# Nanobody design against a coral Notch-like protein

The target is the neurogenic locus Notch protein-like from *Acropora digitifera*.

Target sequence: MFGNRRLMKHIIATIKVVDFDLCELQCYNQANCVSINFNVIPDSKGLHECELSNATHRSHDSELLNRDGYVYKGAESACDMAACENGGTCQSGFTDKGYQCVCLPGFTSAHCEKGIDNSIAIRRI

Starting nanobody, numbered sequentially along the chain: DVQLVESGGGLVQPGGSLRLSCAASESLSSDDLMAWYRQGPGEQRELVAVILDESLIVYADSVKGRFTISRDNAKNMVYLLMSNLRPEDTAVYYCNRLHRGPWGQGTQVTVSS

The two are predicted to dock like this:
Amino acid sequence: MFGNRRLMKHIIATIKVVDFDLCELQCYNQANCVSINFNVIPDSKGLHECELSNATHRSHDSELLNRDGYVYKGAESACDMAACENGGTCQSGFTDKGYQCVCLPGFTSAHCEKGIDNSIAIRRI
Amino acid sequence: DVQLVESGGGLVQPGGSLRLSCAASESLSSDDLMAWYRQGPGEQRELVAVILDESLIVYADSVKGRFTISRDNAKNMVYLLMSNLRPEDTAVYYCNRLHRGPWGQGTQVTVSS
């Protein structure tokens, strides 16, 4: 995540959102969105500009330019912070944390940290 | 769910200073956008300052040059140093993230002669 940065030229939508997590969620829900630019300065209604982009900074670093008050985040950056346990797979841009853990069979919870195996069945006796 | 507890408010004369503190119940990520808000009597809650890290610190125009936001991730703390306080700075001050999450109770700041 890059402070005072904005990725130019690849913006596919511009929307207004109440917070950063909703900006990430909108990118997750947009099929070709892989990064966002978020303005931390709200308008008079308390809404923040959120720009959805179809490219990341990794192949377009010359287009990641200084812009006061904007934060840039690529979808892979959200998963770099995720700690999916027990072999869970991170999907970025899904939740209000900017990611979701998809759990292997037998595991549950936000980070796949809880088992739903025979120990759970035994506890129900 | 991160709990944020505000403290350091009080009664102060115009021109005075206060330091507000925000204690987080969990580790703050380097990617958390941390903020101070305030709400005066009969007013909407408004943004005062935002910090990500040294690369991004933003202030509302009404507090530029008088207020300083900072954070200490090792202590899970966010601070607001308020200087040259004015009566219009009277409000309940809230710490929150520009992320989804609950509001705390806030800390009252009253600037009165």

All structures and outcomes here are computed, so each change in binding is a prediction rather than a measurement.

## The base of CDR3 and the CDR2 loop

Problem: What does Arg97→Tyr do at the base of the binder's CDR3?

Solution: It is predicted to weaken binding greatly. Neither side chain has a steady contact with the target, yet binder Leu33 loses target Phe38, and binder His99 loses its hydrogen bond to target Asp21. Arg97 may therefore help indirectly, by positioning its neighbours. The starting sequence remains the working design.

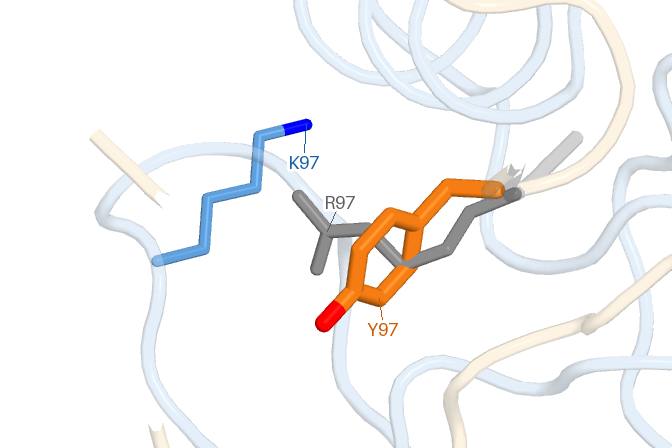
Arg97→Tyr near target Lys97, with the old side chain in gray, the new one in orange and the target in blue. In every panel, a dashed line is a polar contact in that particular model; some don't hold up in repeat predictions, and the text doesn't count them.

Problem: How does Asp31→Glu + Ser55→Thr + Leu56→Gly, spanning CDR1 and CDR2, fare?

Solution: This variant ranks higher and becomes the working design. Binder Glu31, one carbon longer than aspartate, keeps the contact with target Met1 and forms a salt bridge with target Lys73, though it also nears the like charge of target Glu76. Binder Thr55 keeps the backbone hydrogen bond to target Asn4.

Gly56 gives up most of leucine's packing against target Gly3, Asn4 and Val40, and binder Leu33 also loses Val40. In exchange, the backbone of binder Ile57 bonds to target Asn4, and binder Val58 reaches target Gly69. The salt bridge and a resettled CDR2 may both help, but no single mutation can take the credit.

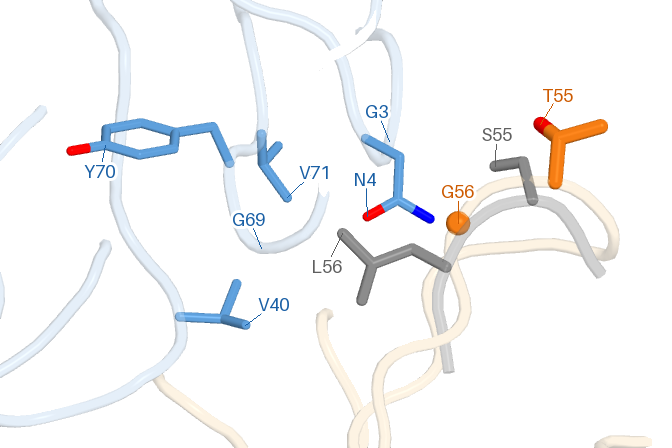
Leu56→Gly and Ser55→Thr with target Gly3, Asn4, Val40 and Gly69.

Problem: What follows from Gly56→Ser in CDR2?

Solution: The mutation is predicted to impair binding, so glycine stays. Serine rests against target Gly3, which glycine only grazes, but binder Thr55 loses its backbone hydrogen bond to target Asn4. Glycine allows backbone shapes that other residues resist, and this turn may benefit from that freedom.

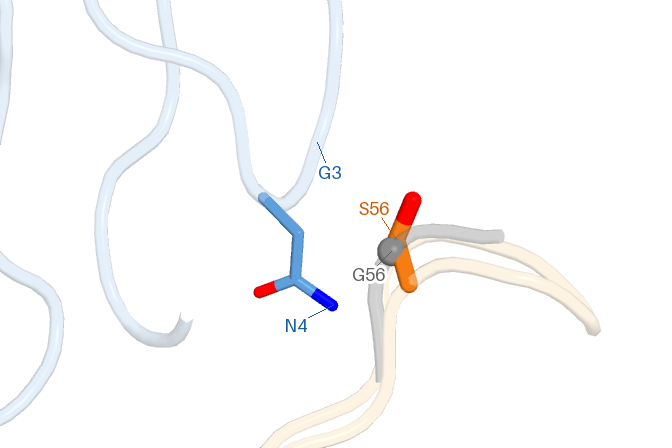
Gly56→Ser beside target Gly3 and Asn4.

Problem: Where does Leu52→Phe + Ile57→Ala + His99→Arg, in CDR2 and CDR3, rank?

Solution: It ranks far lower than the working design. Phe52 trades leucine's contact with target Met1 for target Gly3, Asn4, Val40 and Val71. Binder positions 55 and 57 lose their backbone bonds to Asn4, and Arg99 keeps none of histidine's contacts with target Phe20 and Asp21. Binder Leu47 and Val58 also part from target Pro42 and Gly69, respectively. New packing around one ring can thus coincide with losses across the interface.

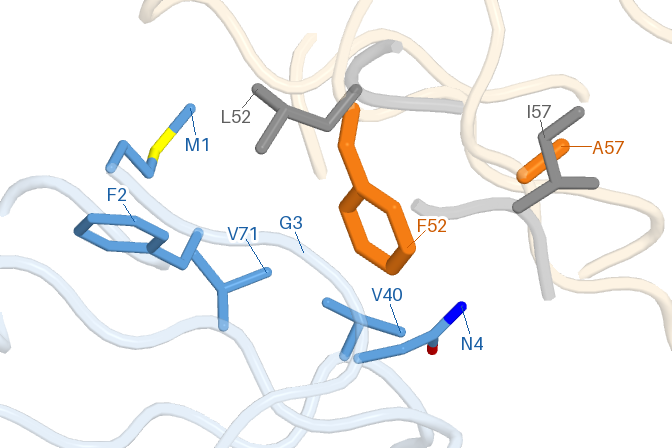
Leu52→Phe and Ile57→Ala with target Met1, Gly3, Asn4, Val40 and Val71.

Problem: What does the single CDR2 mutation Leu52→Tyr do?

Solution: It is predicted to weaken binding sharply. Leucine lies against target Met1, a good pairing of nonpolar side chains, while the tyrosine variant cannot be placed reliably on the target. A rigid ring with a hydroxyl may be too bulky here.

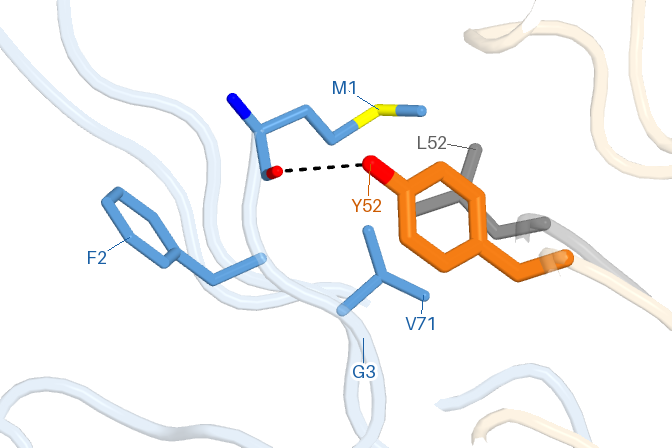
Leu52→Tyr with target Met1, Phe2, Gly3 and Val71.

Problem: How does Leu52→Trp + Gly56→Ser + Leu98→Ser, in CDR2 and CDR3, compare?

Solution: The variant ranks far lower, and its bound arrangement is uncertain. In the working design, Leu52 meets target Met1 and Leu98 meets target Val40. Tryptophan may crowd the first site, and serine may be too short for the second. Gly56→Ser is already unfavorable alone, so the effects cannot be separated.

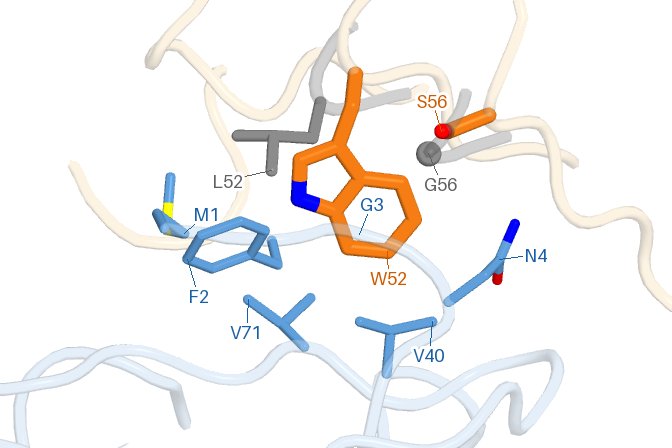
Leu52→Trp and Gly56→Ser with target Met1, Gly3, Asn4 and Val40.

## Around target Phe20 and Met1

Problem: What is the effect of Leu33→Thr in CDR1?

Solution: It is predicted to impair binding severely. Binder Leu33 sits against a hydrophobic patch formed by target Met1, Phe20, Phe38 and Val71. With threonine, no dependable complex emerges. This shorter, more polar side chain probably cannot cover the patch.

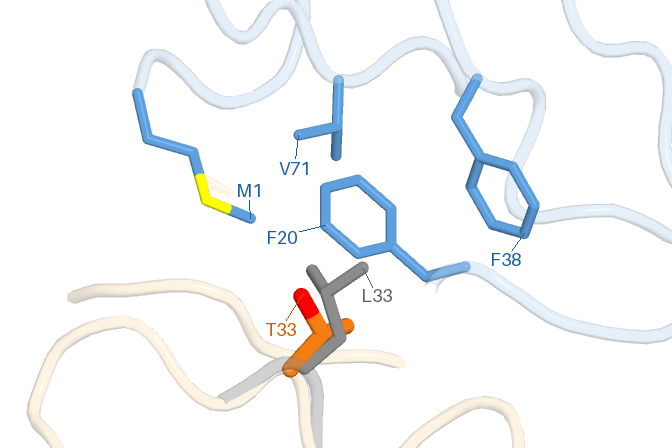
Leu33→Thr, overlaid on the working design's pose, with target Met1, Phe20, Phe38 and Val71.

Problem: What happens with His99→Phe in CDR3?

Solution: The variant ranks far lower. Binder His99 lies against target Phe20 and Asp21 and hydrogen-bonds to the aspartate. Phenylalanine retains a flat ring but has no nitrogen to make that bond. This suggests that the polar contact matters, although the variant's placement is too uncertain to confirm it.

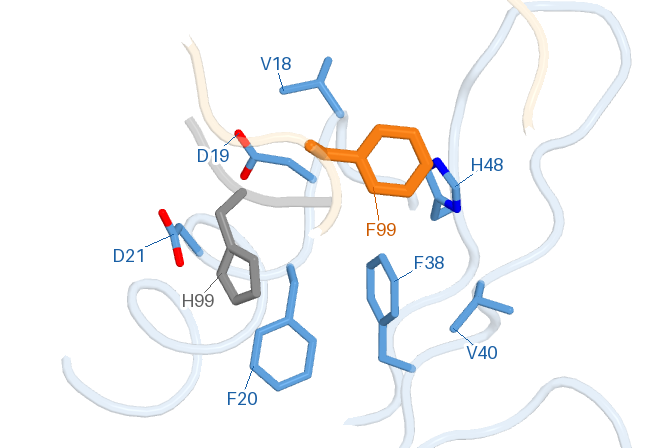
His99→Phe with target Asp19, Phe20, Asp21 and Phe38.

Problem: How does Leu33→Glu + Leu52→Ile + Thr55→Arg, across CDR1 and CDR2, fare?

Solution: The combination is predicted to weaken binding greatly, and it yields no trustworthy arrangement. Glu33 would put a charge where leucine covers target Phe20 and Phe38, a plausible cost because charges prefer water. Ile52 would also change the shape offered to target Met1. What Arg55 contributes is unclear.

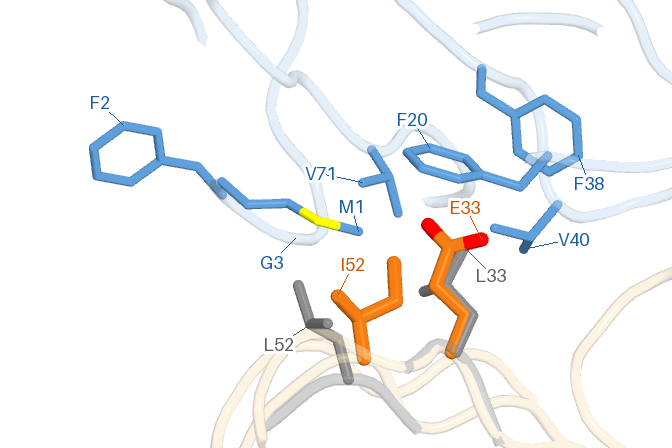
Leu33→Glu and Leu52→Ile, overlaid on the working design's pose, with target Met1, Phe20, Phe38 and Val71.

## The CDR1 and CDR2 surface

Problem: What comes of Glu31→Ile + Val50→His + Ile57→Tyr, in CDR1 and CDR2?

Solution: It ranks far below the working design, with no reliable fit to the target. Isoleucine cannot form the salt bridge to target Lys73, and histidine brings a larger, polar ring where binder Val50 meets target Val40. Either could hurt. Binder Ile57 bonds to target Asn4 through its backbone, so that contact says little about tyrosine.

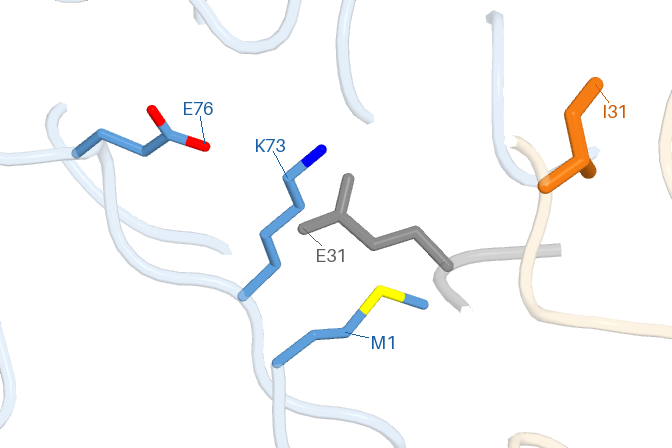
Glu31→Ile, overlaid on the working design's pose, with target Met1, Lys73 and Glu76.

Problem: What does Leu52→Val + Thr55→Ile + Gly56→Trp, all within CDR2, do?

Solution: It is predicted to impair binding heavily. The shorter Val52 only brushes target Met1 and Val71. Trp56 leans on target Gly3, but binder positions 55 and 57 both lose their backbone bonds to target Asn4. As with serine, a side chain at 56 may shift the loop, though here the other mutations could share responsibility.

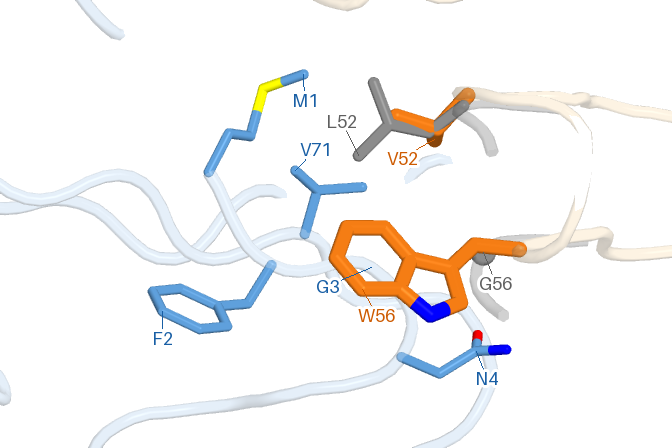
Gly56→Trp and Leu52→Val with target Met1, Gly3, Asn4 and Val71.

## Across the three loops

Problem: Where does Glu31→Leu + Gly56→Trp + His99→Ile, one mutation in each CDR, rank?

Solution: It ranks far lower, and its contacts cannot be read with confidence. The nonpolar replacements at 31 and 99 can supply neither the salt bridge to target Lys73 nor the side-chain hydrogen bond to target Asp21. Tryptophan may also crowd the turn beside target Gly3 and Asn4.

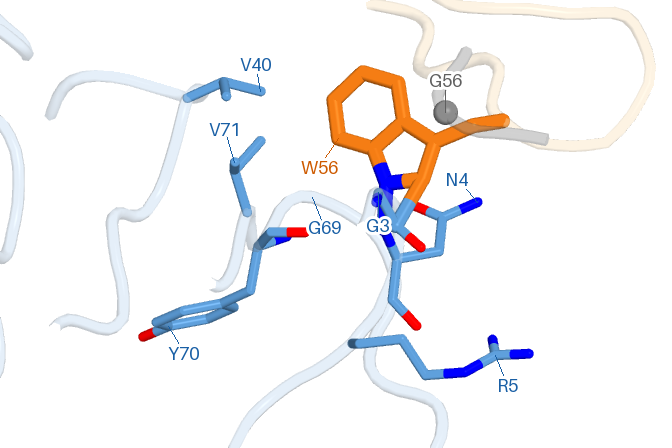
Gly56→Trp with target Gly3, Asn4, Val40 and Gly69.

Problem: How does Glu31→Asp + Leu52→Tyr + Val58→Lys, in CDR1 and CDR2, compare?

Solution: This set is predicted to weaken binding greatly and leaves the binder's position unresolved. Leu52→Tyr does as much alone, so little can be concluded about its companions. Aspartate may fall short of target Lys73, as in the starting design. Lysine would bring a charge to where binder Val58 nestles against target Val40, Ile41 and Gly69.

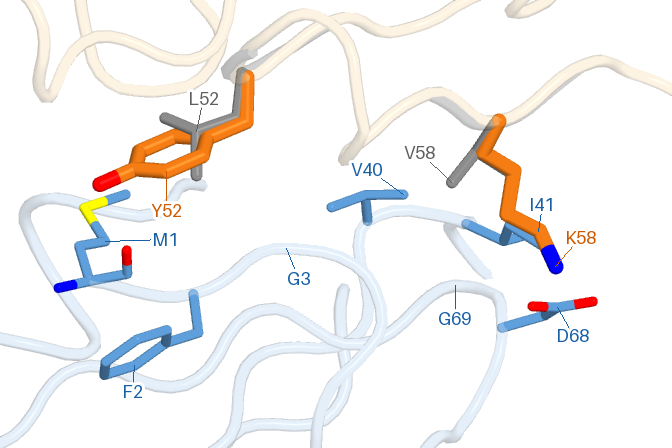
Val58→Lys and Leu52→Tyr, overlaid on the working design's pose, with target Met1, Val40, Ile41 and Gly69.

Problem: What follows from Glu31→Tyr + Leu33→Ser + His99→Glu, in CDR1 and CDR3?

Solution: The variant ranks far lower and gives no convincing complex. Tyrosine removes the charge that pairs with target Lys73, serine offers little to the patch around target Phe20 and Phe38, and glutamate would face the like charge of target Asp21. Any of these may contribute.

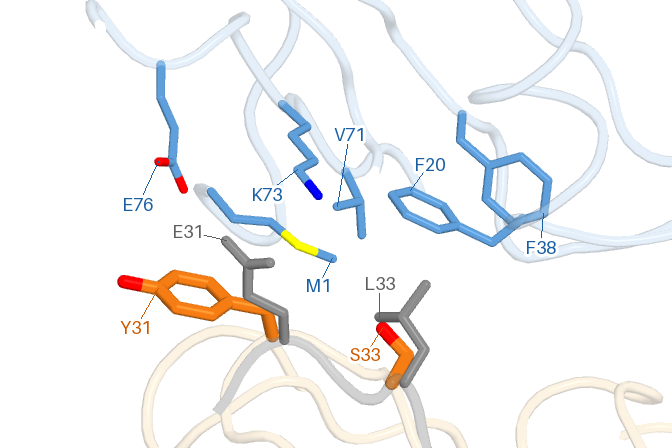
Glu31→Tyr and Leu33→Ser, overlaid on the working design's pose, with target Met1, Phe20, Phe38 and Lys73.

Problem: What is the effect of Leu98→Gln in CDR3?

Solution: It is predicted to strengthen binding, and Gln98 joins the working design. Like leucine, it lies against target Val40 and makes a backbone-to-backbone hydrogen bond with target Phe20. Its amide adds a hydrogen bond to the backbone of Val40. Elsewhere, binder Leu33 regains target Val40, framework Leu47 reaches target Ile41, and the backbone of binder Arg100 bonds to target Asp19. Glutamine probably suits this site because it satisfies a polar backbone group while preserving the packing.

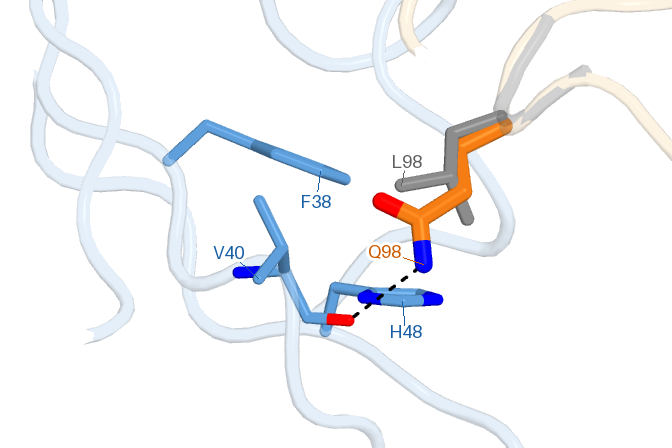
Leu98→Gln with target Phe38, Val40 and His48.

Problem: How does Leu33→Arg + Leu52→Met + Arg100→Thr, again one mutation per CDR, fare?

Solution: It ranks far below the new working design and cannot be positioned with confidence. Arg33 would bring a long, charged side chain to target Met1, Phe20, Phe38 and Val40, a likely mismatch. The effects of Met52, where leucine meets Met1, and Thr100, where the binder's backbone bonds to target Asp19 and Asp21, are not isolated.

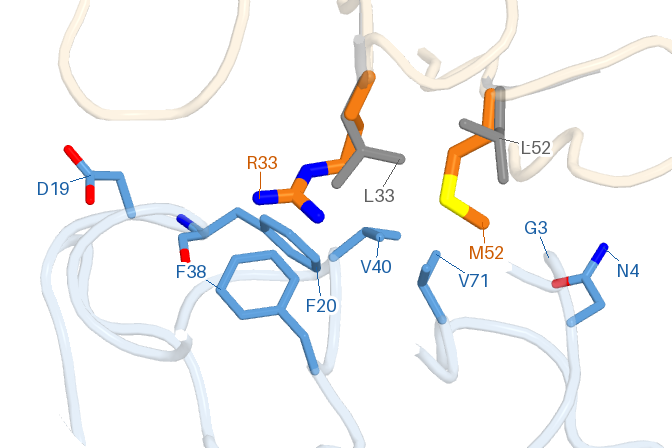
Leu33→Arg and Leu52→Met, overlaid on the working design's pose, with target Phe20, Phe38, Val40 and Val71.

Problem: What does Thr55→Tyr do in CDR2?

Solution: It is predicted to leave binding about unchanged, and the working design keeps threonine. Both residues bond to target Asn4 through their backbone, which may explain why such different side chains are tolerated.

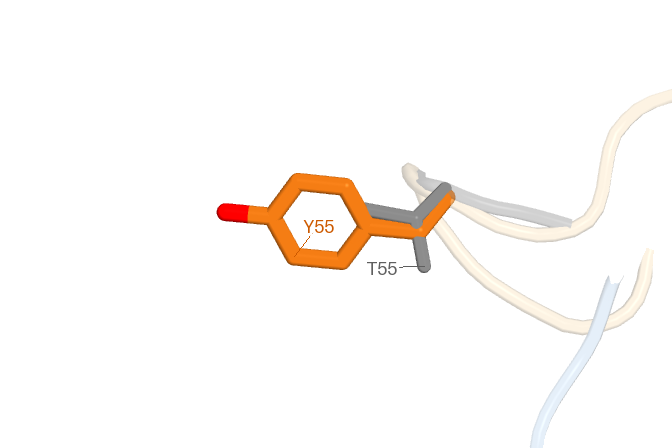
Thr55→Tyr, with no target residue near enough to be drawn.

## The whole interface

The best design overall carries Asp31→Glu + Ser55→Thr + Leu56→Gly + Leu98→Gln. Together these mutations are predicted to improve binding over the start, with moderate confidence in the modelled interface.

Final sequence: DVQLVESGGGLVQPGGSLRLSCAASESLSSEDLMAWYRQGPGEQRELVAVILDETGIVYADSVKGRFTISRDNAKNMVYLLMSNLRPEDTAVYYCNRQHRGPWGQGTQVTVSS

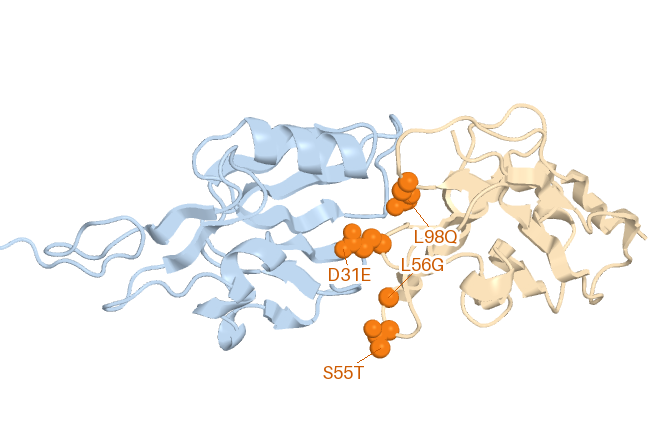
The final complex, with the target in pale blue, the binder in pale orange and the side chains that differ from the start as orange spheres.

The predictions favor a binder with an aliphatic centre. Its Leu33 covers target Met1, Phe20, Phe38 and Val40, and its Leu52 meets target Met1. Binder Leu47, Val50 and Val58 extend this surface along target Val40 to Pro42, though none is tested alone.

Around that centre, they favor well-matched polar side chains: histidine at binder position 99 for target Asp21, glutamine at 98 for the backbone of target Val40 and, less certainly, glutamate at 31 for target Lys73. Glycine at binder position 56 appears to help the neighbouring backbone reach target Asn4, while 55 accepts either threonine or tyrosine.

The predictions argue against polar or charged residues at binder position 33, aromatic rings at 52 and added bulk at 56. They also discourage replacing binder His99, or swapping binder Arg97 for tyrosine, even though that arginine has no steady contact with the target.